Client: The target is a DUF2946 domain-containing protein from Alphaproteobacteria.

Target sequence: MLLAVIAVAAAVWFWQPLRAYALTGASYGARVACSCRYVEGRPLGSCRDDFEPGMGLVHLSEDDQARSVTATFPLLSRQTAVFREGEGCVLERWEN

Starting minibinder: SEEERARRVRRGNARINRLLKRLFRLKQEQLARKAAGKPVDDADIERVQELIVELARTPAPDGAKMDRIERELEGAAARFAAQ

The predicted pose of the binder on its target:
Amino acid sequence: MLLAVIAVAAAVWFWQPLRAYALTGASYGARVACSCRYVEGRPLGSCRDDFEPGMGLVHLSEDDQARSVTATFPLLSRQTAVFREGEGCVLERWEN
Amino acid sequence: SEEERARRVRRGNARINRLLKRLFRLKQEQLARKAAGKPVDDADIERVQELIVELARTPAPDGAKMDRIERELEGAAARFAAQ
């Protein structure tokens, strides 16, 4: 009981900063991984080598038809970058 | 030619990725300092976050926006180093 209350209180206290961090990491990760995959032409599995430390929780997925990469911090943030000719990889606008 | 246009996109994209790495690294350092209980400007933490998202949305040929973001990054980095 007491440990569960402490855990919930900690989760509530850190939720907003954690989501803010996840947003920046997912935005960074999607843009960089999309560039690696579709501008440099490397396989997505190797694209994590370009990341700064601290990106271990991000999940990368690709959609070859859309030429896009999605970076997901589970439960926190999901951001997608799309390759377009003449622009390179650009993060999609989020509508809230 | 199409090859020349593709090279411009690759160059602009490389610059964006380098700036994103610098911004993300600075954010991590800001957060680490704050976690250590040392002084850090919370407004700079938030601004660096905004710049990361804005830069991630920036097309590769848009050098003017990259120039502005780079100047703001340099300012935030200098303030961080001075603390």

Consultant: All structures and outcomes here are computed predictions, not measurements.

Client: Can a variant with A56Q and T58Y out-bind the starting design?

Consultant: No, it is predicted to fall far short. Binder Ala56, in the second helix, makes backbone hydrogen bonds to target Arg31 and Leu91, and loop residue Thr58 makes another to Arg31. Gln56 and Tyr58 bond to target Ser27 and Glu87 instead, and binder Leu55 also releases Arg31. The new bonds seem poor compensation, though neither substitution can be blamed alone.

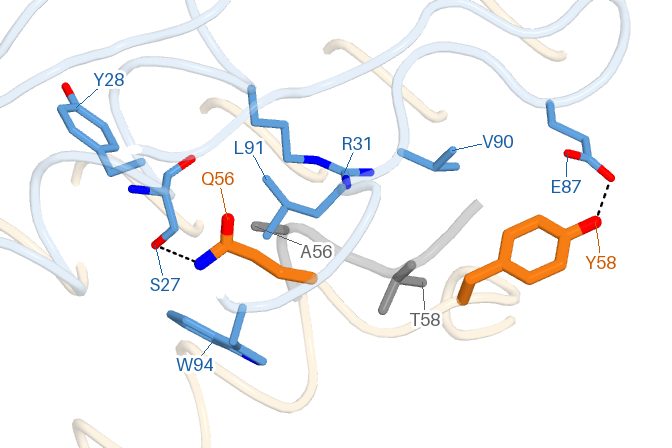
A56Q and T58Y near target Ser27, Arg31, Glu87 and Leu91, with old side chains gray, new ones orange and target residues blue. The close-ups each come from a single predicted structure, whose polar contacts are dashed; some don't hold up in repeat predictions, and the text doesn't count them.

Client: Relative to the start, is L55A a tighter or a looser binder?

Consultant: Looser, as modelled. Binder Leu55 bonds to target Arg31 through its backbone, while Ala55 has no steady contact. Alanine has the same backbone atoms, so the leucine side chain may help position this end of the helix.

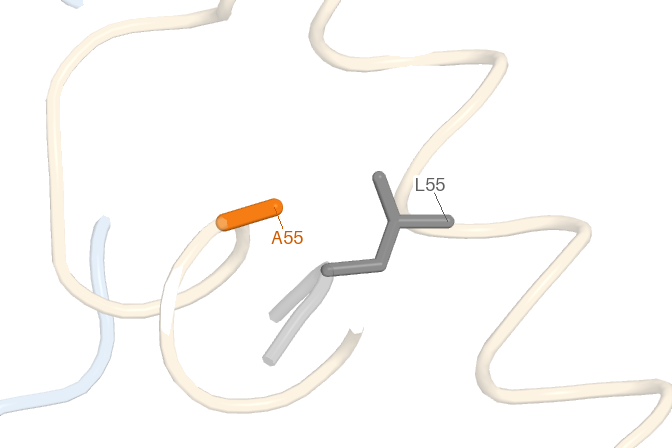
L55A, with no target residue close enough to be drawn.

Client: Predict the consequence of N13L for target engagement.

Consultant: Probably much weaker engagement. Asn13, in the binder's first helix, hydrogen-bonds to target Ser35 and rests against Val39. Leucine touches Val39 and Gly88 but cannot make that bond, and the backbone pairing of binder Ala56 with target Leu91 goes too. This site appears to need a polar group.

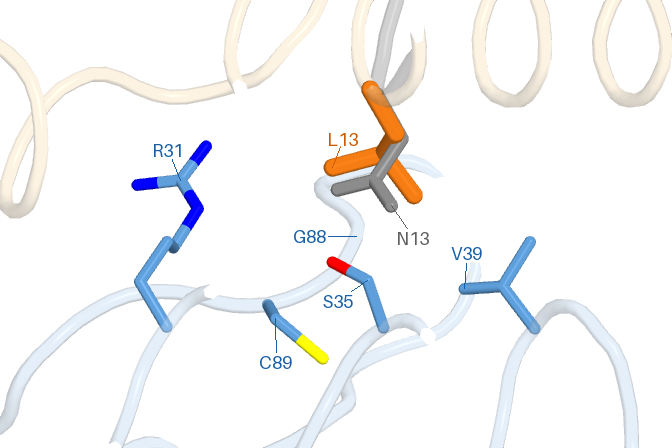
N13L near target Ser35, Val39 and Gly88.

Client: If we introduce R25Y, should we expect an improvement?

Consultant: No, expect a decline. Arg25, on the binder's first helix, forms a salt bridge with target Glu52. Uncharged tyrosine finds no lasting contact, so the lost charge pairing is the likely cost.

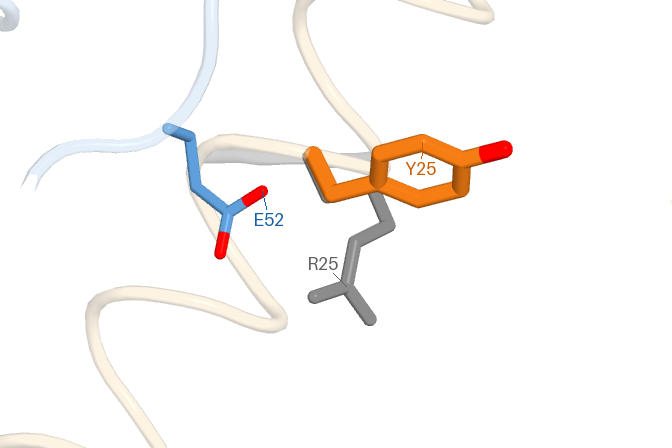
R25Y near target Glu52.

Client: Briefly, what is the expected effect of A56L?

Consultant: It is expected to diminish binding greatly. Binder Leu56 reaches target Trp94 and keeps the bond to Arg31, but loses alanine's backbone pairing with Leu91. Gln56 lacks it too, suggesting that bulk here holds the two backbones apart.

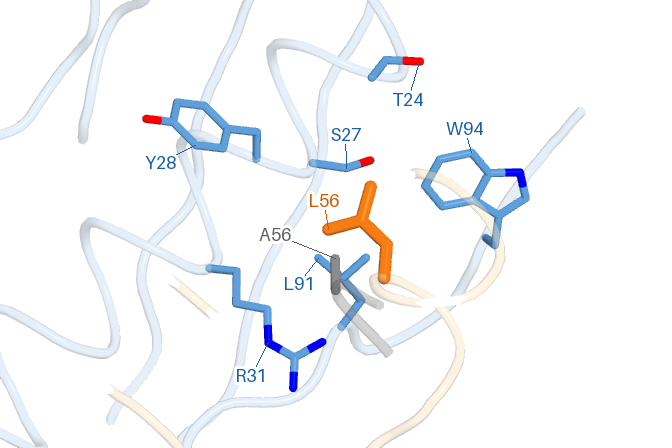
A56L among target Ser27, Arg31, Leu91 and Trp94.

Client: What happens to binding if we go with R5E and N17L?

Consultant: It is predicted to improve, making this the current lead. Both sit in the binder's first helix. Arg5 has no steady contact, whereas Glu5 touches target Gly86. Asn17 only grazes target Arg31, Val32 and Ser35, whereas Leu17 settles against the latter two. A hydrophobic side chain plausibly suits that valine, but this step cannot divide the credit.

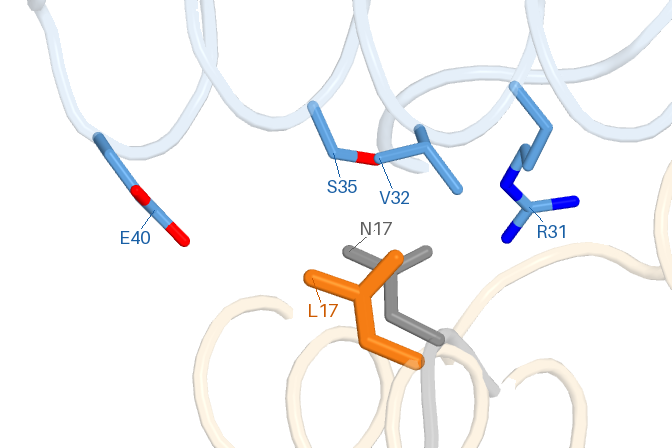
N17L near target Arg31, Val32 and Ser35.

Client: Can P59V out-bind the current lead?

Consultant: No, it falls far short in the prediction. Both proline and valine at this binder loop position touch target Glu87, but the pose shifts and binder Asn13 leaves target Ser35 for other partners. Proline's rigidity may hold the loop in a useful shape.

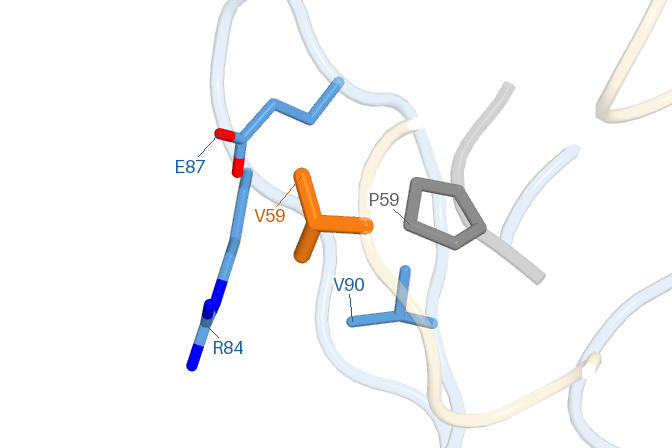
P59V near target Glu87 and Val90.

Client: Is S1D tighter or looser than the current lead?

Consultant: Predicted to be looser. Neither residue at the binder's amino terminus has a steady target contact. Binder Pro61 loses touch with target Gly86, but the contacts offer no clear explanation.

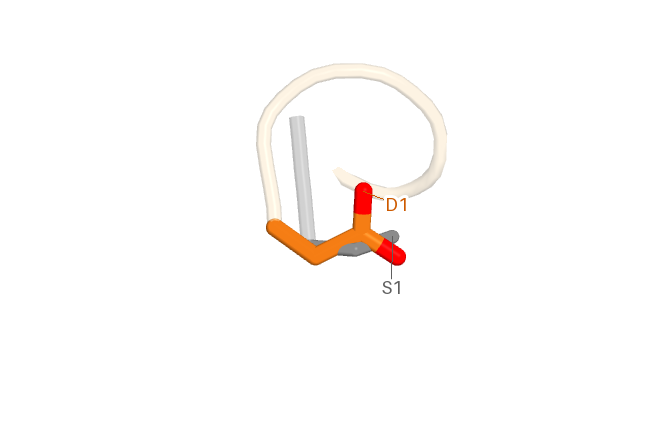
S1D, with no target residue near enough to show.

Client: Predict the consequence of L20F with V53A.

Consultant: Probably far weaker engagement. Leu20, in the binder's first helix, lies against target Tyr28 and Arg31. Phenylalanine adds Val32, but binder Leu17 and Phe24 lose contact with target Ser35 and Met55, respectively. On the second helix, Ala53 gives up valine's contact with target Leu23. Crowding at one site, a gap at the other, or both could be responsible.

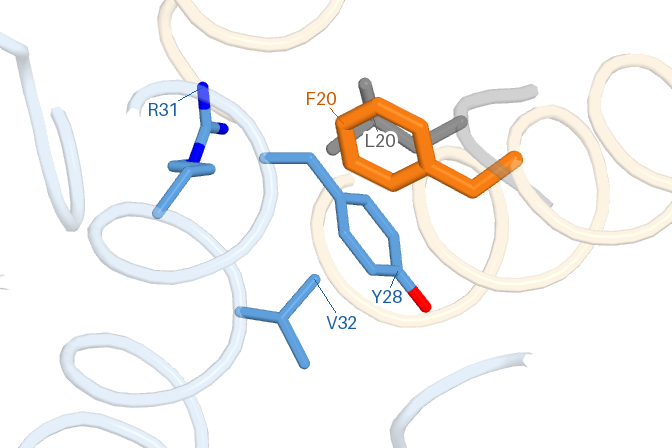
L20F near target Tyr28, Arg31 and Val32.

Client: If we introduce L17N and V53I, should the binder improve?

Consultant: No, expect no meaningful change, so the current lead stays. Binder Asn17 still touches target Val32 and trades the Ser35 contact for a hydrogen bond to Arg31, in a shifted pose. Binder Ile53 meets target Leu23 as valine does. Leu17 is thus not indispensable, though the two substitutions could be offsetting each other.

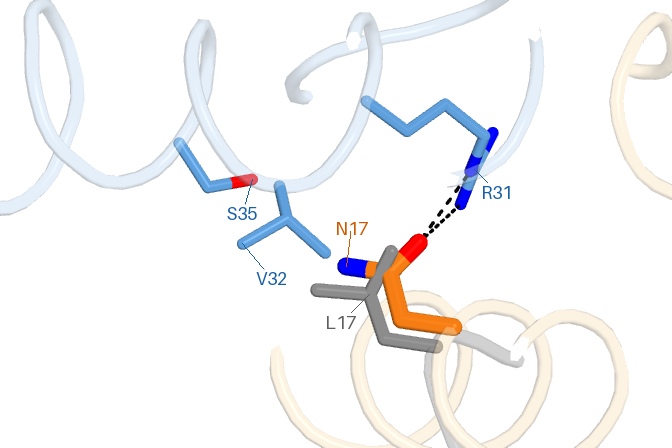
L17N near target Arg31, Val32 and Ser35, with the old binder laid onto the new pose.

Client: In short, what is the expected effect of K27A?

Consultant: It is expected to enhance binding, and it joins R5E and N17L in the current lead. Lys27, on the binder's first helix, touches target Thr24. Alanine makes no steady contact, but binder Phe24 now reaches that threonine, and binder Pro59 reaches target Val90. Removing a long, charged side chain may let its neighbours fit better.

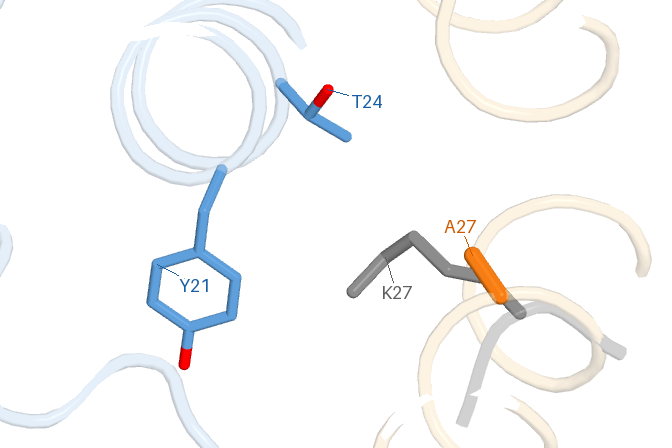
K27A near target Tyr21 and Thr24.

Client: What happens if we go with V53Y and R57E?

Consultant: Predicted binding gets weaker. On the binder's second helix, Arg57 touches target Leu91 and sits close to the like-charged Arg93. Glu57 removes that repulsion but touches only Leu91. Tyr53 keeps valine's contact with target Leu23 and adds Ser27, which binder Ala56 loses. The ring may be intruding, but the two effects cannot be separated.

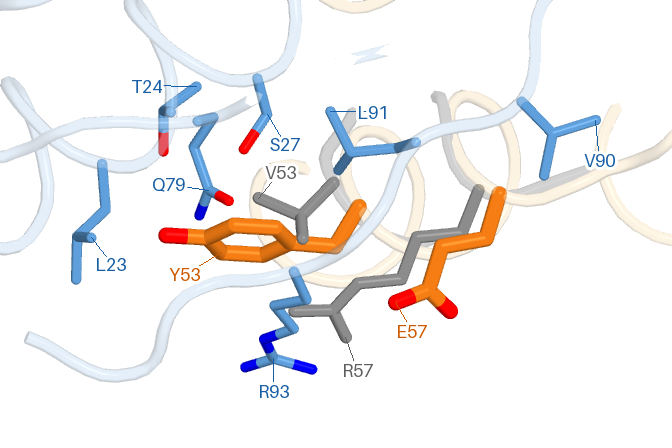
V53Y and R57E near target Leu23, Ser27, Leu91 and Arg93.

Client: Can R10L out-bind the current lead?

Consultant: No, the prediction is a tie, and it is not kept. Arginine and leucine at this position on the binder's first helix both merely brush target Val39, which probably explains the indifference.

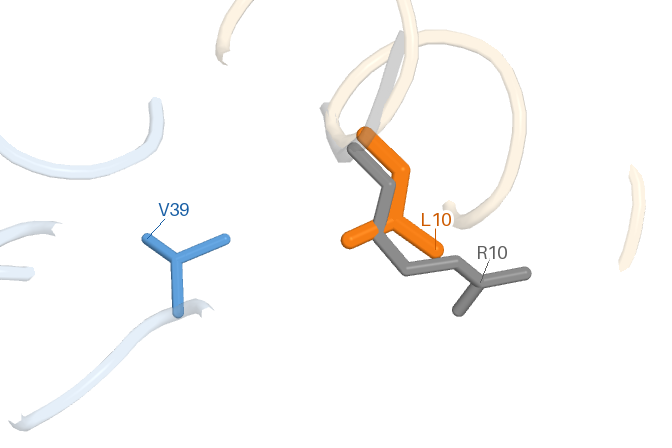
R10L near target Val39.

Client: Is E5R tighter or looser than the current lead?

Consultant: Neither; predicted affinity is about the same, and Glu5 stays. Restoring the binder's arginine drops the contact with target Gly86 at no apparent cost. That points to N17L as the likelier source of their earlier joint gain.

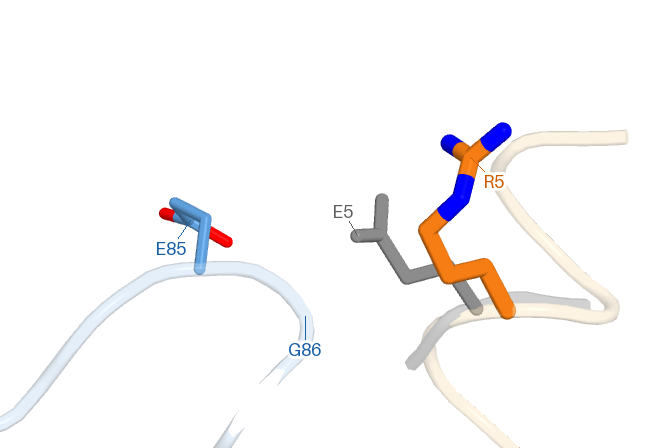
E5R near target Glu85 and Gly86.

Client: Predict the consequence of L17T with V53K.

Consultant: Probably weaker engagement. The shorter Thr17 loses the binder's contacts with target Val32 and Ser35. Binder Lys53 still touches target Leu23, but brings a charge to a hydrophobic neighbour. Either could account for the decline.

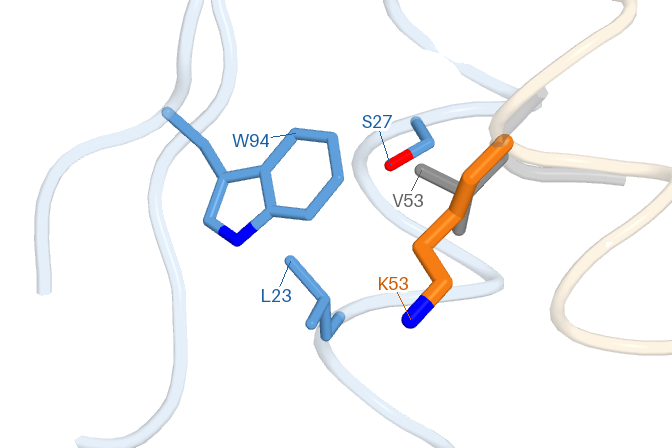
V53K near target Leu23, Ser27 and Trp94.

Client: If we introduce V9Y and Q28E, should we expect an improvement?

Consultant: No, expect a large decline. Both are on the binder's first helix. Val9 touches target Gly86, while tyrosine also spreads over Val39, Glu87 and Gly88, and binder Asn13 loses its bond to target Ser35. Glu28, like glutamine, only skims target Pro53 and Gly54. The ring may disturb Asn13, though the added charge could also matter.

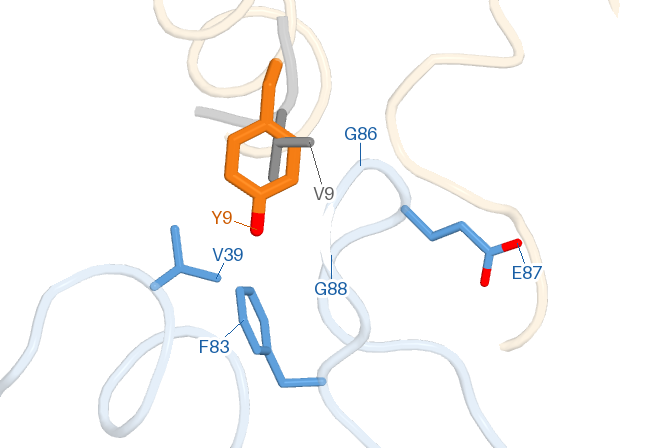
V9Y near target Val39, Gly86, Glu87 and Gly88.

Client: Which design is best overall?

Consultant: The one carrying R5E, N17L and K27A, predicted to bind far better than the start, with a confidently modelled interface.

Final sequence: SEEEEARRVRRGNARILRLLKRLFRLAQEQLARKAAGKPVDDADIERVQELIVELARTPAPDGAKMDRIERELEGAAARFAAQ

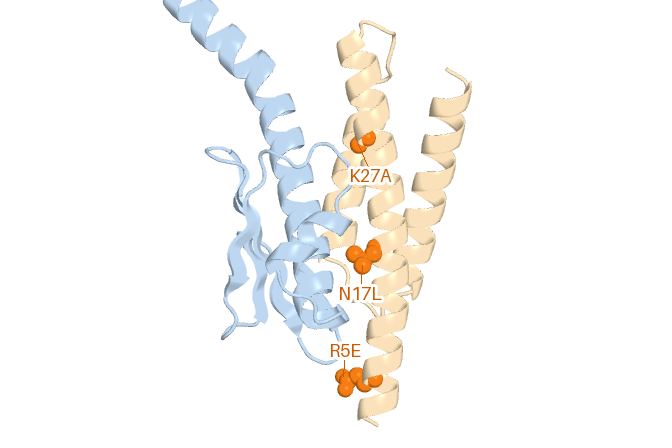
The final complex, with the target pale blue, the binder pale orange and side chains that differ from the start as orange spheres.

Client: What does this target want from a binder?

Consultant: The predictions favor a close backbone fit, with binder residues 55, 56 and 58 bonding to target Arg31, residue 56 to Leu91 and residue 60 to Glu87. They favor leucine at 55, a small alanine at 56 and a rigid proline at 59.

On the binder's first helix, they favor polar Asn13 for target Ser35, positive Arg25 for target Glu52 and a small residue at 27. Binder Leu20 and Phe24 cover target Tyr28. Less certainly, leucine suits binder position 17 beside target Val32, and valine or isoleucine suits 53 beside target Leu23.

Binder positions 5 and 10 tolerate the changes tried. Avoid bulk at 56 and aspartate at 1, and be wary of aromatic rings at 9, 20, 53 and 58, although each of those appears only in a paired substitution. Extra contacts tend not to help predicted binding when they displace existing hydrogen bonds.